# Mutating an antibody Fv against a DUF5069 protein

The target is a DUF5069 domain-containing protein from a Verrucomicrobiota bacterium.

Target sequence: MSNEKVLALAPNLTRCAPRSVRSPLGPYGAIAARALDKCRAEIAGCAGPYHYNCPLDRAFFNFTKIDAAEFKTFVATGANDQEVADWAANKSRVRDARLILLWNLRFRFHPINLILEFDDWLHVRRNGRKARDRAERQI

The site spans several helices and adjoining loops, and the binder is an antibody Fv.

Starting design: VH: EVQLVESGGGLVQPGGSLRLSCAASGYFFRSIGTHWVRQAPGKGLEWVGYNTEFFGDQNYNEKFKGRFTISSDKSKNTAYLQMNSLRAEDTAVYYCSRQKYDKLYAYWGQGTLVTVSS VL: DIQMTQSPSSLSASVGDRVTITCRASQAIVNRLAWYQQKPGKAPKLLIYSASYLETGVPSRFSGSGSGTDFTLTISSLQPEDFATYYCQEEYDGRLTFGQGTKVEIK

Folding the sequences together gives this model.
């Protein structure tokens, strides 16, 4: 089935971080790409300390009126980023480009980004180093 | 150092109303949301509800929906729990907890006692 | 609604003992589970989040494991300060459910 496709796309969030809040996914310039990383990692069993459909992700789902469980069901088919972006744009009840732009601007410059980037950096520093050390020993 | 202080507890008659406050002191984090959790004397923890005005997300334990409302005042860094139509079984210590971004709750207050008694 | 069932409801143990507390969810919650410690008259304190990750400042004798429906909190060598009540807690679609608690008492 589609598990192999999702596993290939899923980041290992036990040792790395999801994409930043400012990473784009289709017309969405905030949150959605990060939420997709966490969604894939949750399906693949490698979400680590990150939670899919946390209050930050729900800012995206509430804006678009996309059901988070339905989004996860579609991601589980093994859809790539472009296919997910197209699906989300088609499912979204908000299609006005100006409203999407204003929503993007609200989150691109939000102070939470610095805090999340710092937390992500700490996570990677603690866990990424152990993974690299282990890989180097196998050579 | 972040401290959460609940206030507004006290004695109230059945059918009455009470508003609890949860103020942050020390340095300020932009809270994305506030949970309220209660504990009846000698009992376990019971979730009341959650609200984040910043993200427009809220949810309540169905047991309290319609009677309890969680809100906040952005300018005062304070969250509120409005409790209406109180009953004796609502007697409990009420805690606030502030959610930390992508991760679970990092901050808890010490609680405020609400007693509902004739 | 998700129900969380803890076992045992209480236990007696001595300093140095290995203590295991279990929590079962009525449906799969992936790793969306936290463990809390509560002492009398105090607010709950987060120990473990996402099933197995230690919160900052929590001693390494605490560990969590499990996924799906079955979760375990383990204290490898019980210390005098560990006598308390422990709660598991799930988060699913913004709803929270606590287990009924496990009281760890001195023998």
């Amino acid at each position: 089935m589609s598990n192999e496709k999702v596993l290939a796309l899923a980041p290992n969030l036990t040792r790395c971080a999801p994409r930043s809040v400012r990473s784009p996914l289709g017309p969405y310039g905030a949150i959605a790409a990060r939420a997709l990383d966490k969604c894939r990692a949750e399906i693949a069993g490698c979400a680590g300390p990150y939670h899919y459909n946390c209050p930050l992700d729900r800012a995206f789902f509430n804006f678009t009126k996309i059901d988070a469980a339905e989004f996860k069901t579609f991601v589980a088919t093994g859809a790539n980023d472009q296919e997910v972006a197209d699906w989300a744009a088609n499912k979204s009840r908000v299609r006005d480009a100006r409203l999407i732009l204003l929503w993007n601007l609200r989150f691109r410059f939000h102070p939470i980004n610095l805090i999340l980037e710092f937390d992500d950096w700490l996570h990677v520093r603690r866990n990424g180093r152990k993974a690299r050390d282990r890989a180097e020993r196998q050579i | 150092e972040v401290q959460l202080v609940e206030s507004g507890g006290g004695l109230v008659q059945p059918g009455g109303s009470l508003r609890l406050s949860c103020a942050a002191s020390g340095y300020f984090f932009r809270s994305i949301g506030t949970h309220w959790v209660r504990q009846a004397p000698g009992k376990g923890l019971e979730w009341v509800g959650y609200n984040t005005e910043f993200f427009g997300d809220q949810n309540y334990n169905e047991k309290f929906k319609g009677r309890f409302t969680i809100s906040s005042d952005k300018s005062k860094n304070t969250a509120y729990l409005q409790m209406n139509s109180l009953r004796a079984e609502d007697t409990a210590v009420y805690y606030c907890s502030r959610q930390k971004y992508d991760k679970l709750y990092a901050y808890w207050g010490q609680g405020t006692l609400v007693t509902v008694s004739s | 609604d998700i129900q969380m069932t803890q076992s045992p409801s209480s236990l007696s143990a001595s300093v140095g003992d290995r203590v295991t507390i279990t929590c079962r969810a009525s449906q799969a919650i992936v790793n969306r589970l936290a463990w809390y410690q509560q002492k009398p008259g105090k607010a709950p304190k987060l120990l473990i989040y996402s099933a197995s990750y230690l919160e900052t400042g929590v001693p390494s004798r605490f560990s969590g494991s499990g996924s799906g429906t079955d979760f375990t909190l383990t204290i490898s060598s019980l210390q005098p300060e560990d006598f308390a009540t422990y709660y598991c807690q799930e988060e699913y679609d913004g709803r929270l459910t606590f287990g009924q608690g496990t009281k760890v008492e001195i023998k």

On the target, a loop from Gly48 to Cys54 leads into the helical residues Pro55, Leu56 and Arg58. Phe107, Ile112, Ile115 and Leu116 offer nonpolar surface, while Arg34, Lys38, Glu42 and Asp119 add charge.

Binder residues carry the label VH or VL, and unlabelled residues are the target's. Numbering runs sequentially along each chain. All structures and binding changes here are computed predictions, not measurements.

## Round 1: VH p.Thr34Ile + VH p.Lys103Ser + VH p.Leu104Met

Q: How do these mutations, mostly in CDR-H3, compare with the start?

A: The modelled interface improves greatly, making this the running best. VH Lys103 only grazes Asp119, whereas the compact serine rests against His51 and hydrogen bonds to it. VH Met104 packs against His51 as the leucine does, and VH position 34 makes no lasting contact either way. A closer fit around His51 may explain the gain, though no mutation is tested alone.

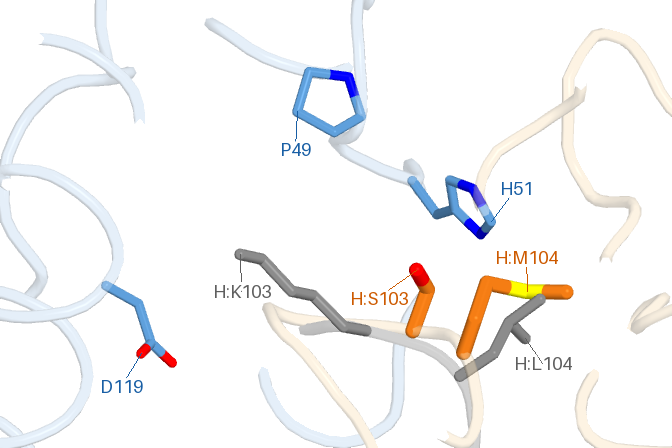
VH p.Lys103Ser + VH p.Leu104Met, with old side chains in gray, new ones in orange, and target Pro49, His51 and Asp119 in blue. Throughout, dashed lines are the polar contacts of just the one model drawn; the discussion ignores those that don't recur across predictions.

## Round 2: VH p.Ser31Tyr + VH p.Phe54Glu + VL p.Arg32His

Q: What follows when rings and charges change in both chains?

A: The set is predicted to be beneficial and is carried forward. Replacing VH Phe54 with glutamate gives up Phe107 but adds a hydrogen bond to His110, keeping the backbone bond to Arg106. VL His32 stays against His51, trades the arginine's salt bridge with Glu42 for a hydrogen bond, and releases the Tyr52 backbone. VH Tyr31 loses the serine's contact with Ile112. A polar partner for His110 may help offset these losses.

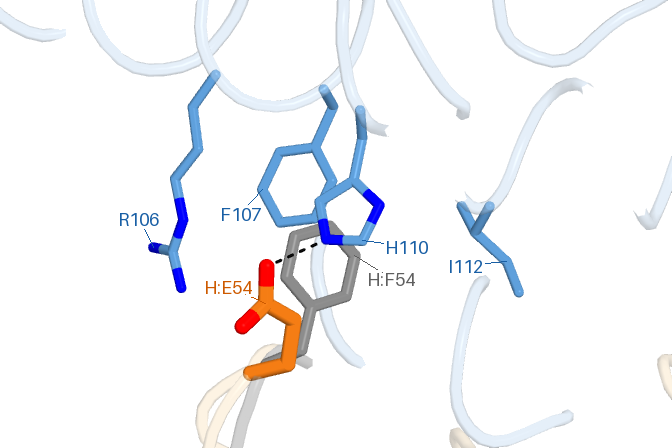
VH p.Phe54Glu with target Arg106, Phe107, His110 and Ile112.

## Round 3: VH p.Phe29Pro + VH p.Asp102Gly + VL p.Tyr49Phe

Q: What do these smaller side chains do?

A: They are predicted to be neutral, so the running best stands. VH Gly102 forfeits the aspartate's salt bridges to Arg34 and Lys38 and its backbone bond with His51. VH Pro29 gains contact with Ile115, while VL Phe49 loosens from Pro49. The aspartate also lies near the target's acidic Asp57 and Asp120, so relief from repulsion may partly repay the lost bridges.

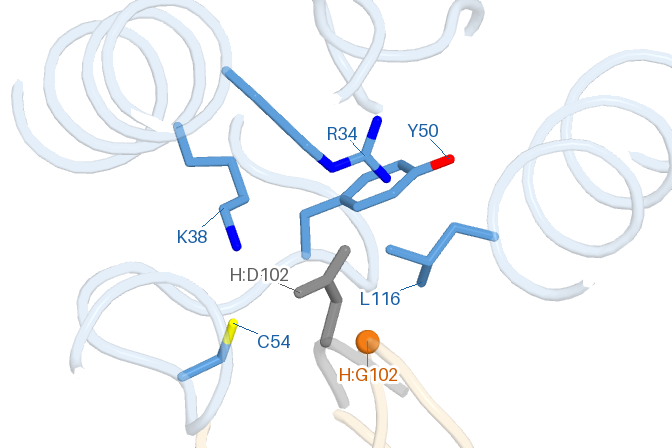
VH p.Asp102Gly with target Arg34, Lys38, Tyr50, Cys54 and Leu116.

## Round 4: VL p.Asn31Gln + VL p.His32Tyr + VL p.Gly94Glu

Q: How do larger residues fare in the VL loops?

A: The modelled interface deteriorates, and the set is dropped. VL Asn31 hydrogen bonds to the Gly48 backbone, but glutamine, perhaps too long for that geometry, merely brushes it. VL Tyr32 retains Glu42 and His51 and bonds to the Tyr52 backbone, while VL Glu94, like glycine, hardly reaches Arg58. Elsewhere, VH loses packing against Tyr50, Ile112 and Leu116.

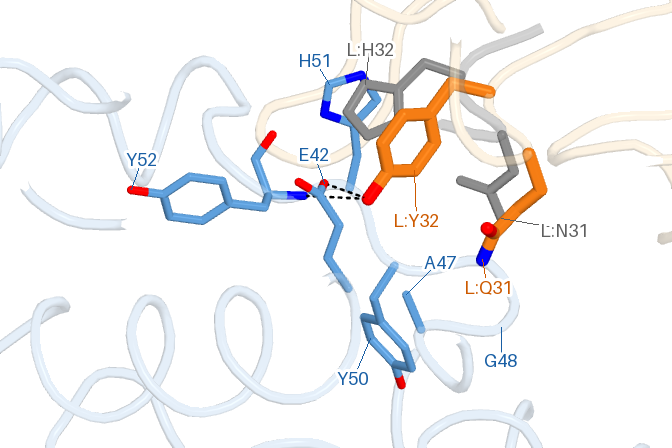
VL p.Asn31Gln + VL p.His32Tyr with target Glu42, Gly48, His51 and Tyr52.

## Round 5: VH p.Arg30Lys + VH p.Gln99Asn + VL p.His32Leu

Q: What happens when conservative VH swaps accompany a leucine in CDR-L1?

A: This combination is expected to hurt and is not kept. VH Lys30 loses the arginine's contact with Pro111, and VH Asn99, a carbon shorter than glutamine, no longer reaches Pro55. VL Leu32 still meets His51, but its side chain cannot hydrogen bond to Glu42. Any of these losses could contribute.

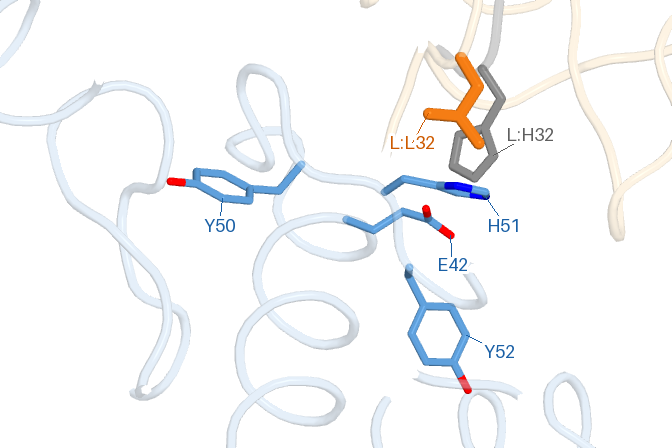
VL p.His32Leu with target Glu42, Tyr50, His51 and Tyr52.

## Round 6: VH p.Phe29Ile + VH p.Ile32Leu + VH p.Ser103Asn

Q: How do nonpolar swaps in CDR-H1 combine with an amide in CDR-H3?

A: The modelled interface is about unchanged, and the running best stays. VH Asn103 bonds to the Pro49 backbone and leans on His51, both of which the serine only skims in the running best. VH Leu32 preserves contact with Ile112, and VH position 29 remains unengaged. The added contacts bring no evident benefit.

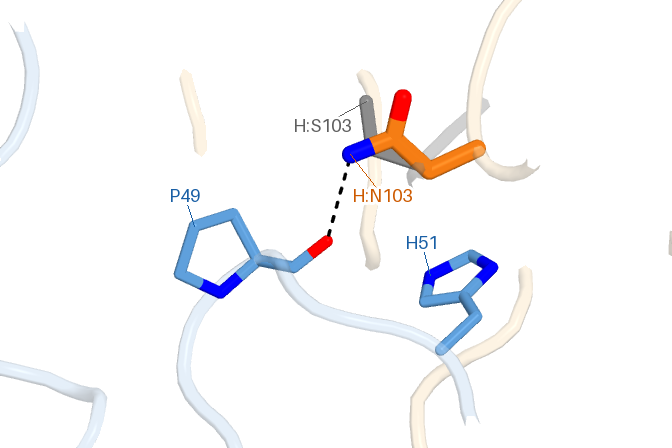
VH p.Ser103Asn with target Pro49 and His51.

## Round 7: VH p.Thr52Asn + VL p.His32Ala + VL p.Glu91Asp

Q: What comes of shortening VL side chains alongside a CDR-H2 swap?

A: The mutations are predicted to be deleterious and are discarded. VL Ala32 loses the histidine's bond to Glu42 and most of its contact with His51. VL Asp91 lacks even the glutamate's faint touch on His51, and VH position 52 has no stable contact before or after. Reduced coverage of Glu42 and His51 is a plausible cause.

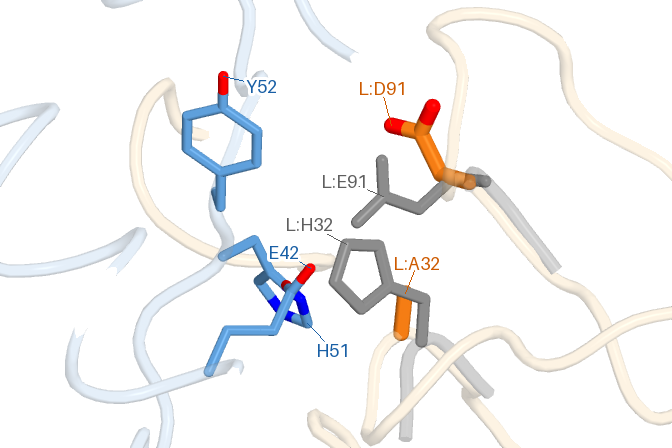
VL p.His32Ala + VL p.Glu91Asp with target Glu42, His51 and Tyr52.

## Round 8: VH p.Phe28Ile + VH p.Tyr101Pro + VH p.Tyr105Arg

Q: What is the effect of replacing these VH aromatics?

A: The modelled interface improves, giving a new running best. Where VH Tyr101 lies against Leu116, proline packs against Ile112 and Ile115 and forms a main-chain hydrogen bond with Leu56. Its rigid ring may hold CDR-H3 in a suitable shape. VH Ile28 newly reaches Ile115, and the unchanged VH Lys100 gains a salt bridge to Asp119. VH position 105 stays off the target. The credit belongs to the set as a whole.

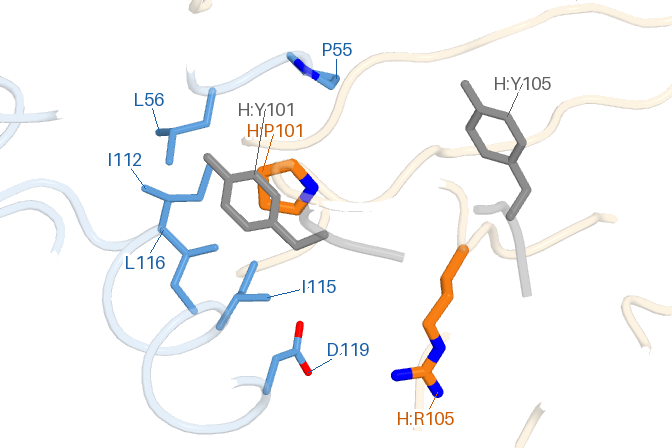
VH p.Tyr101Pro + VH p.Tyr105Arg with target Leu56, Ile112, Ile115, Leu116 and Asp119.

## Round 9: VH p.Phe55Tyr + VH p.Gln99Ser + VL p.Asn31Glu

Q: How does the site respond to new hydroxyls and an acid?

A: They are expected to hurt, and none is retained. VH Tyr55 keeps the phenylalanine's contacts with Pro55, Ala59 and Phe107 but loses Leu56 and Ile112, possibly because a hydroxyl suits this nonpolar patch poorly. VH Ser99 falls short of Pro55, and VL Glu31 loses the bond to Gly48, echoing earlier losses at both positions.

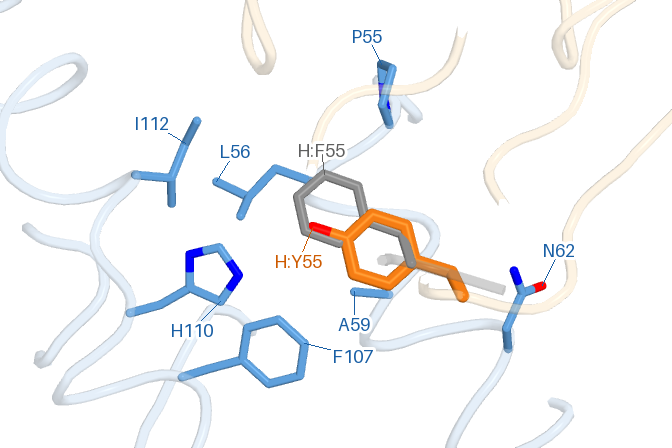
VH p.Phe55Tyr with target Pro55, Leu56, Ala59, Phe107 and Ile112.

## Round 10: VH p.Ile32Leu + VH p.Thr52Asn + VH p.Gly56Asp

Q: What happens when two earlier mutations return with an aspartate in CDR-H2?

A: Together they are predicted to be beneficial and join the running best. The contacts do not explain why. VH Asp56 keeps the glycine's backbone bond to Asn62, VH Asn52 remains without a steady partner, and VH Leu32 touches Ile115 more lightly than isoleucine does.

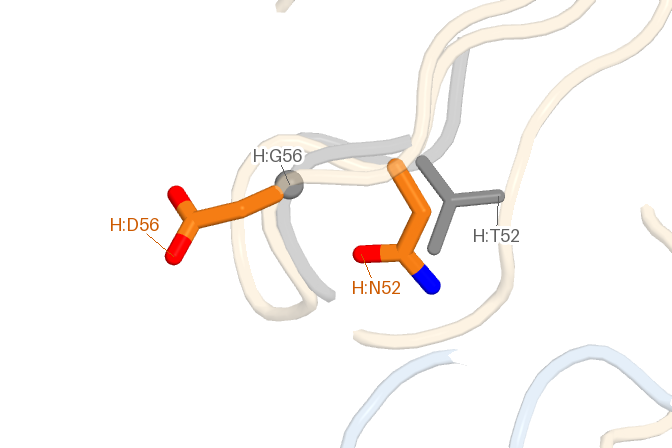
VH p.Thr52Asn + VH p.Gly56Asp, with no target residue near enough to be drawn.

## Round 11: VH p.Glu54Ala + VH p.Asp57Glu + VH p.Asp102Arg

Q: What if one acid is removed, one lengthened and one made basic?

A: The modelled interface deteriorates, leaving the running best in place. VH Arg102 pairs with Asp119 but abandons the aspartate's bridges to Arg34 and Lys38. VH Ala54 loses His110, while VH Glu57 preserves the bridge to Arg58. Since glycine at VH position 102 is tolerated in round 3, the lost bridges may matter less than arginine's bulk and charge, or the loss of His110.

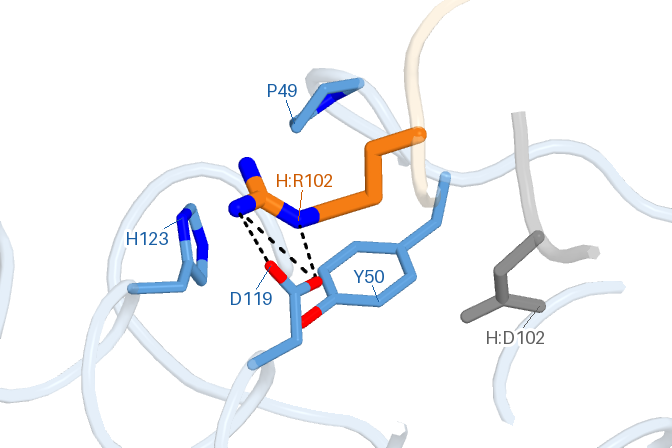
VH p.Asp102Arg with target Pro49, Tyr50, Asp119 and His123, the old binder overlaid on the new pose.

## Round 12: VH p.Phe29Tyr + VH p.Tyr50Asn + VH p.Glu54Asp

Q: How do smaller CDR-H2 residues fare with a tyrosine in CDR-H1?

A: The predicted effect is neutral, and they are not adopted. VH Asp54 keeps the glutamate's hydrogen bonds to Arg106 and His110 without its packing, suggesting that either acid can serve. VH Tyr29 meets Ile115, as phenylalanine now does, and VH Asn50 sheds only marginal contacts with Pro55 and Arg58.

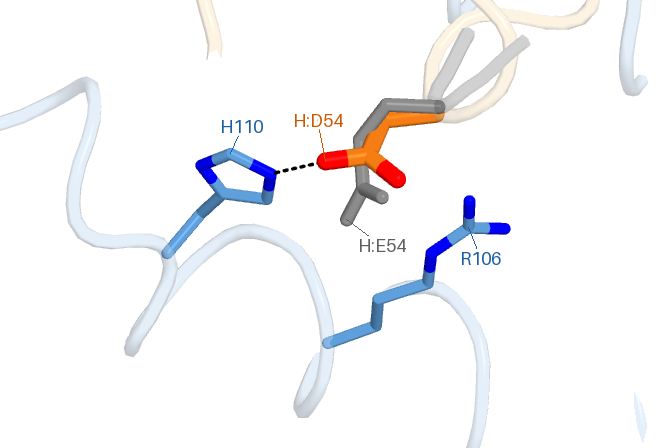
VH p.Glu54Asp with target Arg106 and His110.

## Round 13: VH p.Asp57Asn + VH p.Asp102Pro + VL p.Asp93Gln

Q: What results from making these aspartate positions uncharged?

A: The change is predicted to be deleterious and is set aside. VH Pro102 rests on Pro49 but loses the bridges to Arg34 and Lys38 and the backbone bond with His51. VH Asn57 gains Pro55 but exchanges its Arg58 salt bridge for a hydrogen bond, and VL Gln93 loses the bond to Asn53. VH Gln99 and VH Lys100 also lose partners, so proline, stiffer than glycine, may distort CDR-H3 here.

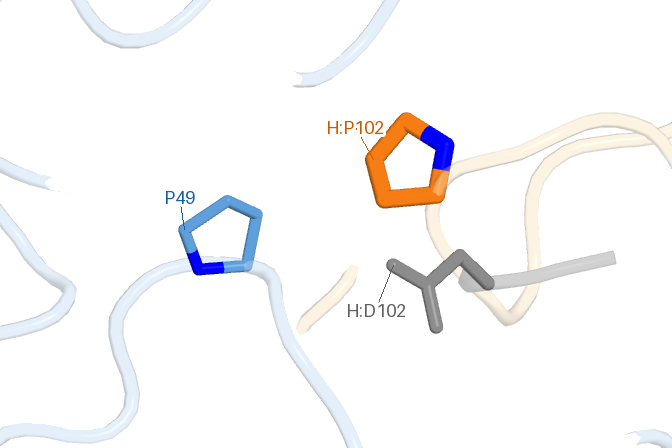
VH p.Asp102Pro with target Pro49, the old binder overlaid on the new pose.

## Round 14: VH p.Ile28Phe + VH p.Ser103Ile + VL p.Asp93Asn

Q: What do bulkier nonpolar VH residues and a CDR-L3 amide bring?

A: They are expected neither to help nor to hurt, so the running best remains. VH Phe28 keeps Ile115 and exchanges Pro111 for Leu114. VH Ile103 replaces the serine's glancing contacts with packing against Pro49 and Tyr50. VL Asn93 preserves the bond to Asn53, which apparently needs no charge.

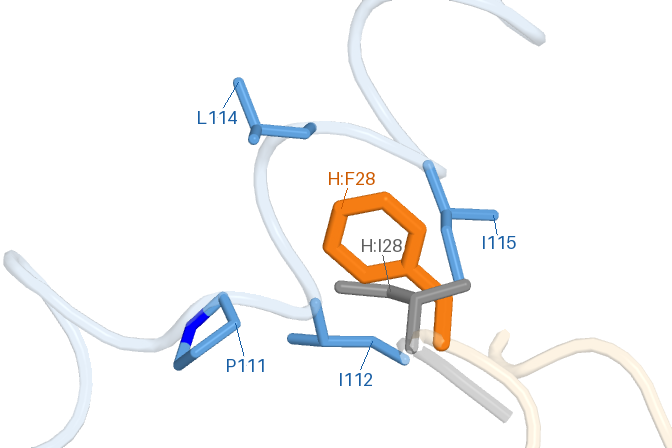
VH p.Ile28Phe with target Pro111, Ile112, Leu114 and Ile115.

## The resulting design

The overall best comes from round 10 and carries the mutations of rounds 1, 2, 8 and 10. Its interface is confidently modelled and predicted to be far better than the starting one.

Final design: VH: EVQLVESGGGLVQPGGSLRLSCAASGYIFRYLGIHWVRQAPGKGLEWVGYNNEEFDDQNYNEKFKGRFTISSDKSKNTAYLQMNSLRAEDTAVYYCSRQKPDSMRAYWGQGTLVTVSS VL: DIQMTQSPSSLSASVGDRVTITCRASQAIVNHLAWYQQKPGKAPKLLIYSASYLETGVPSRFSGSGSGTDFTLTISSLQPEDFATYYCQEEYDGRLTFGQGTKVEIK

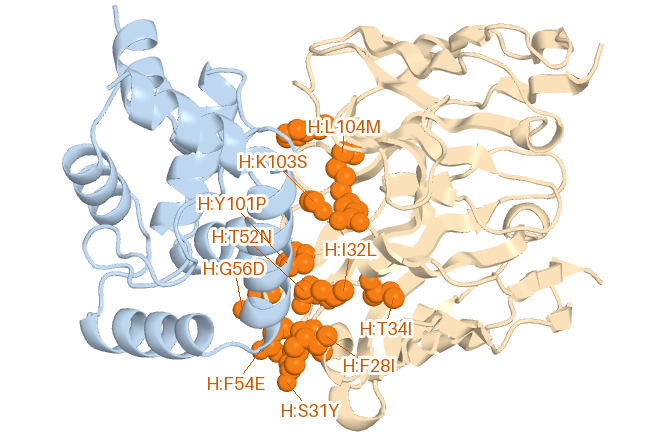
The whole final complex, with the target pale blue, the binder pale orange, and side chains that differ from the start as orange spheres.

## What does this target want from a binder?

Because the mutations come in groups, these preferences are inferences. The predictions favor nonpolar side chains over the stretch from Pro111 to Leu116, supplied by VH Ile28, VH Phe29 and VH Pro101, with VH Phe55 against Pro55, Ala59 and Phe107. Around His51, they favor packing from VH Met104 and a residue such as VL His32 that also hydrogen bonds to Glu42.

Length appears to matter for VL Asn31, which bonds to the Gly48 backbone, and VH Gln99, which reaches Pro55. The favored designs have an acid at VH position 54 for His110, VH Asp57 for Arg58, VH Lys100 for Asp119, and a short polar residue at VL position 93 for Asn53. VH Asp102 pairs with Arg34 and Lys38, although glycine is tolerated in one combination.

The predictions argue against arginine or proline at VH position 102, shorter residues at VH position 99, longer ones at VL position 31, and leucine or alanine at VL position 32. VH Ala54 and VH Tyr55 are also suspect. VH positions 29 and 103 accept varied side chains, and extra contacts there need not improve predicted binding.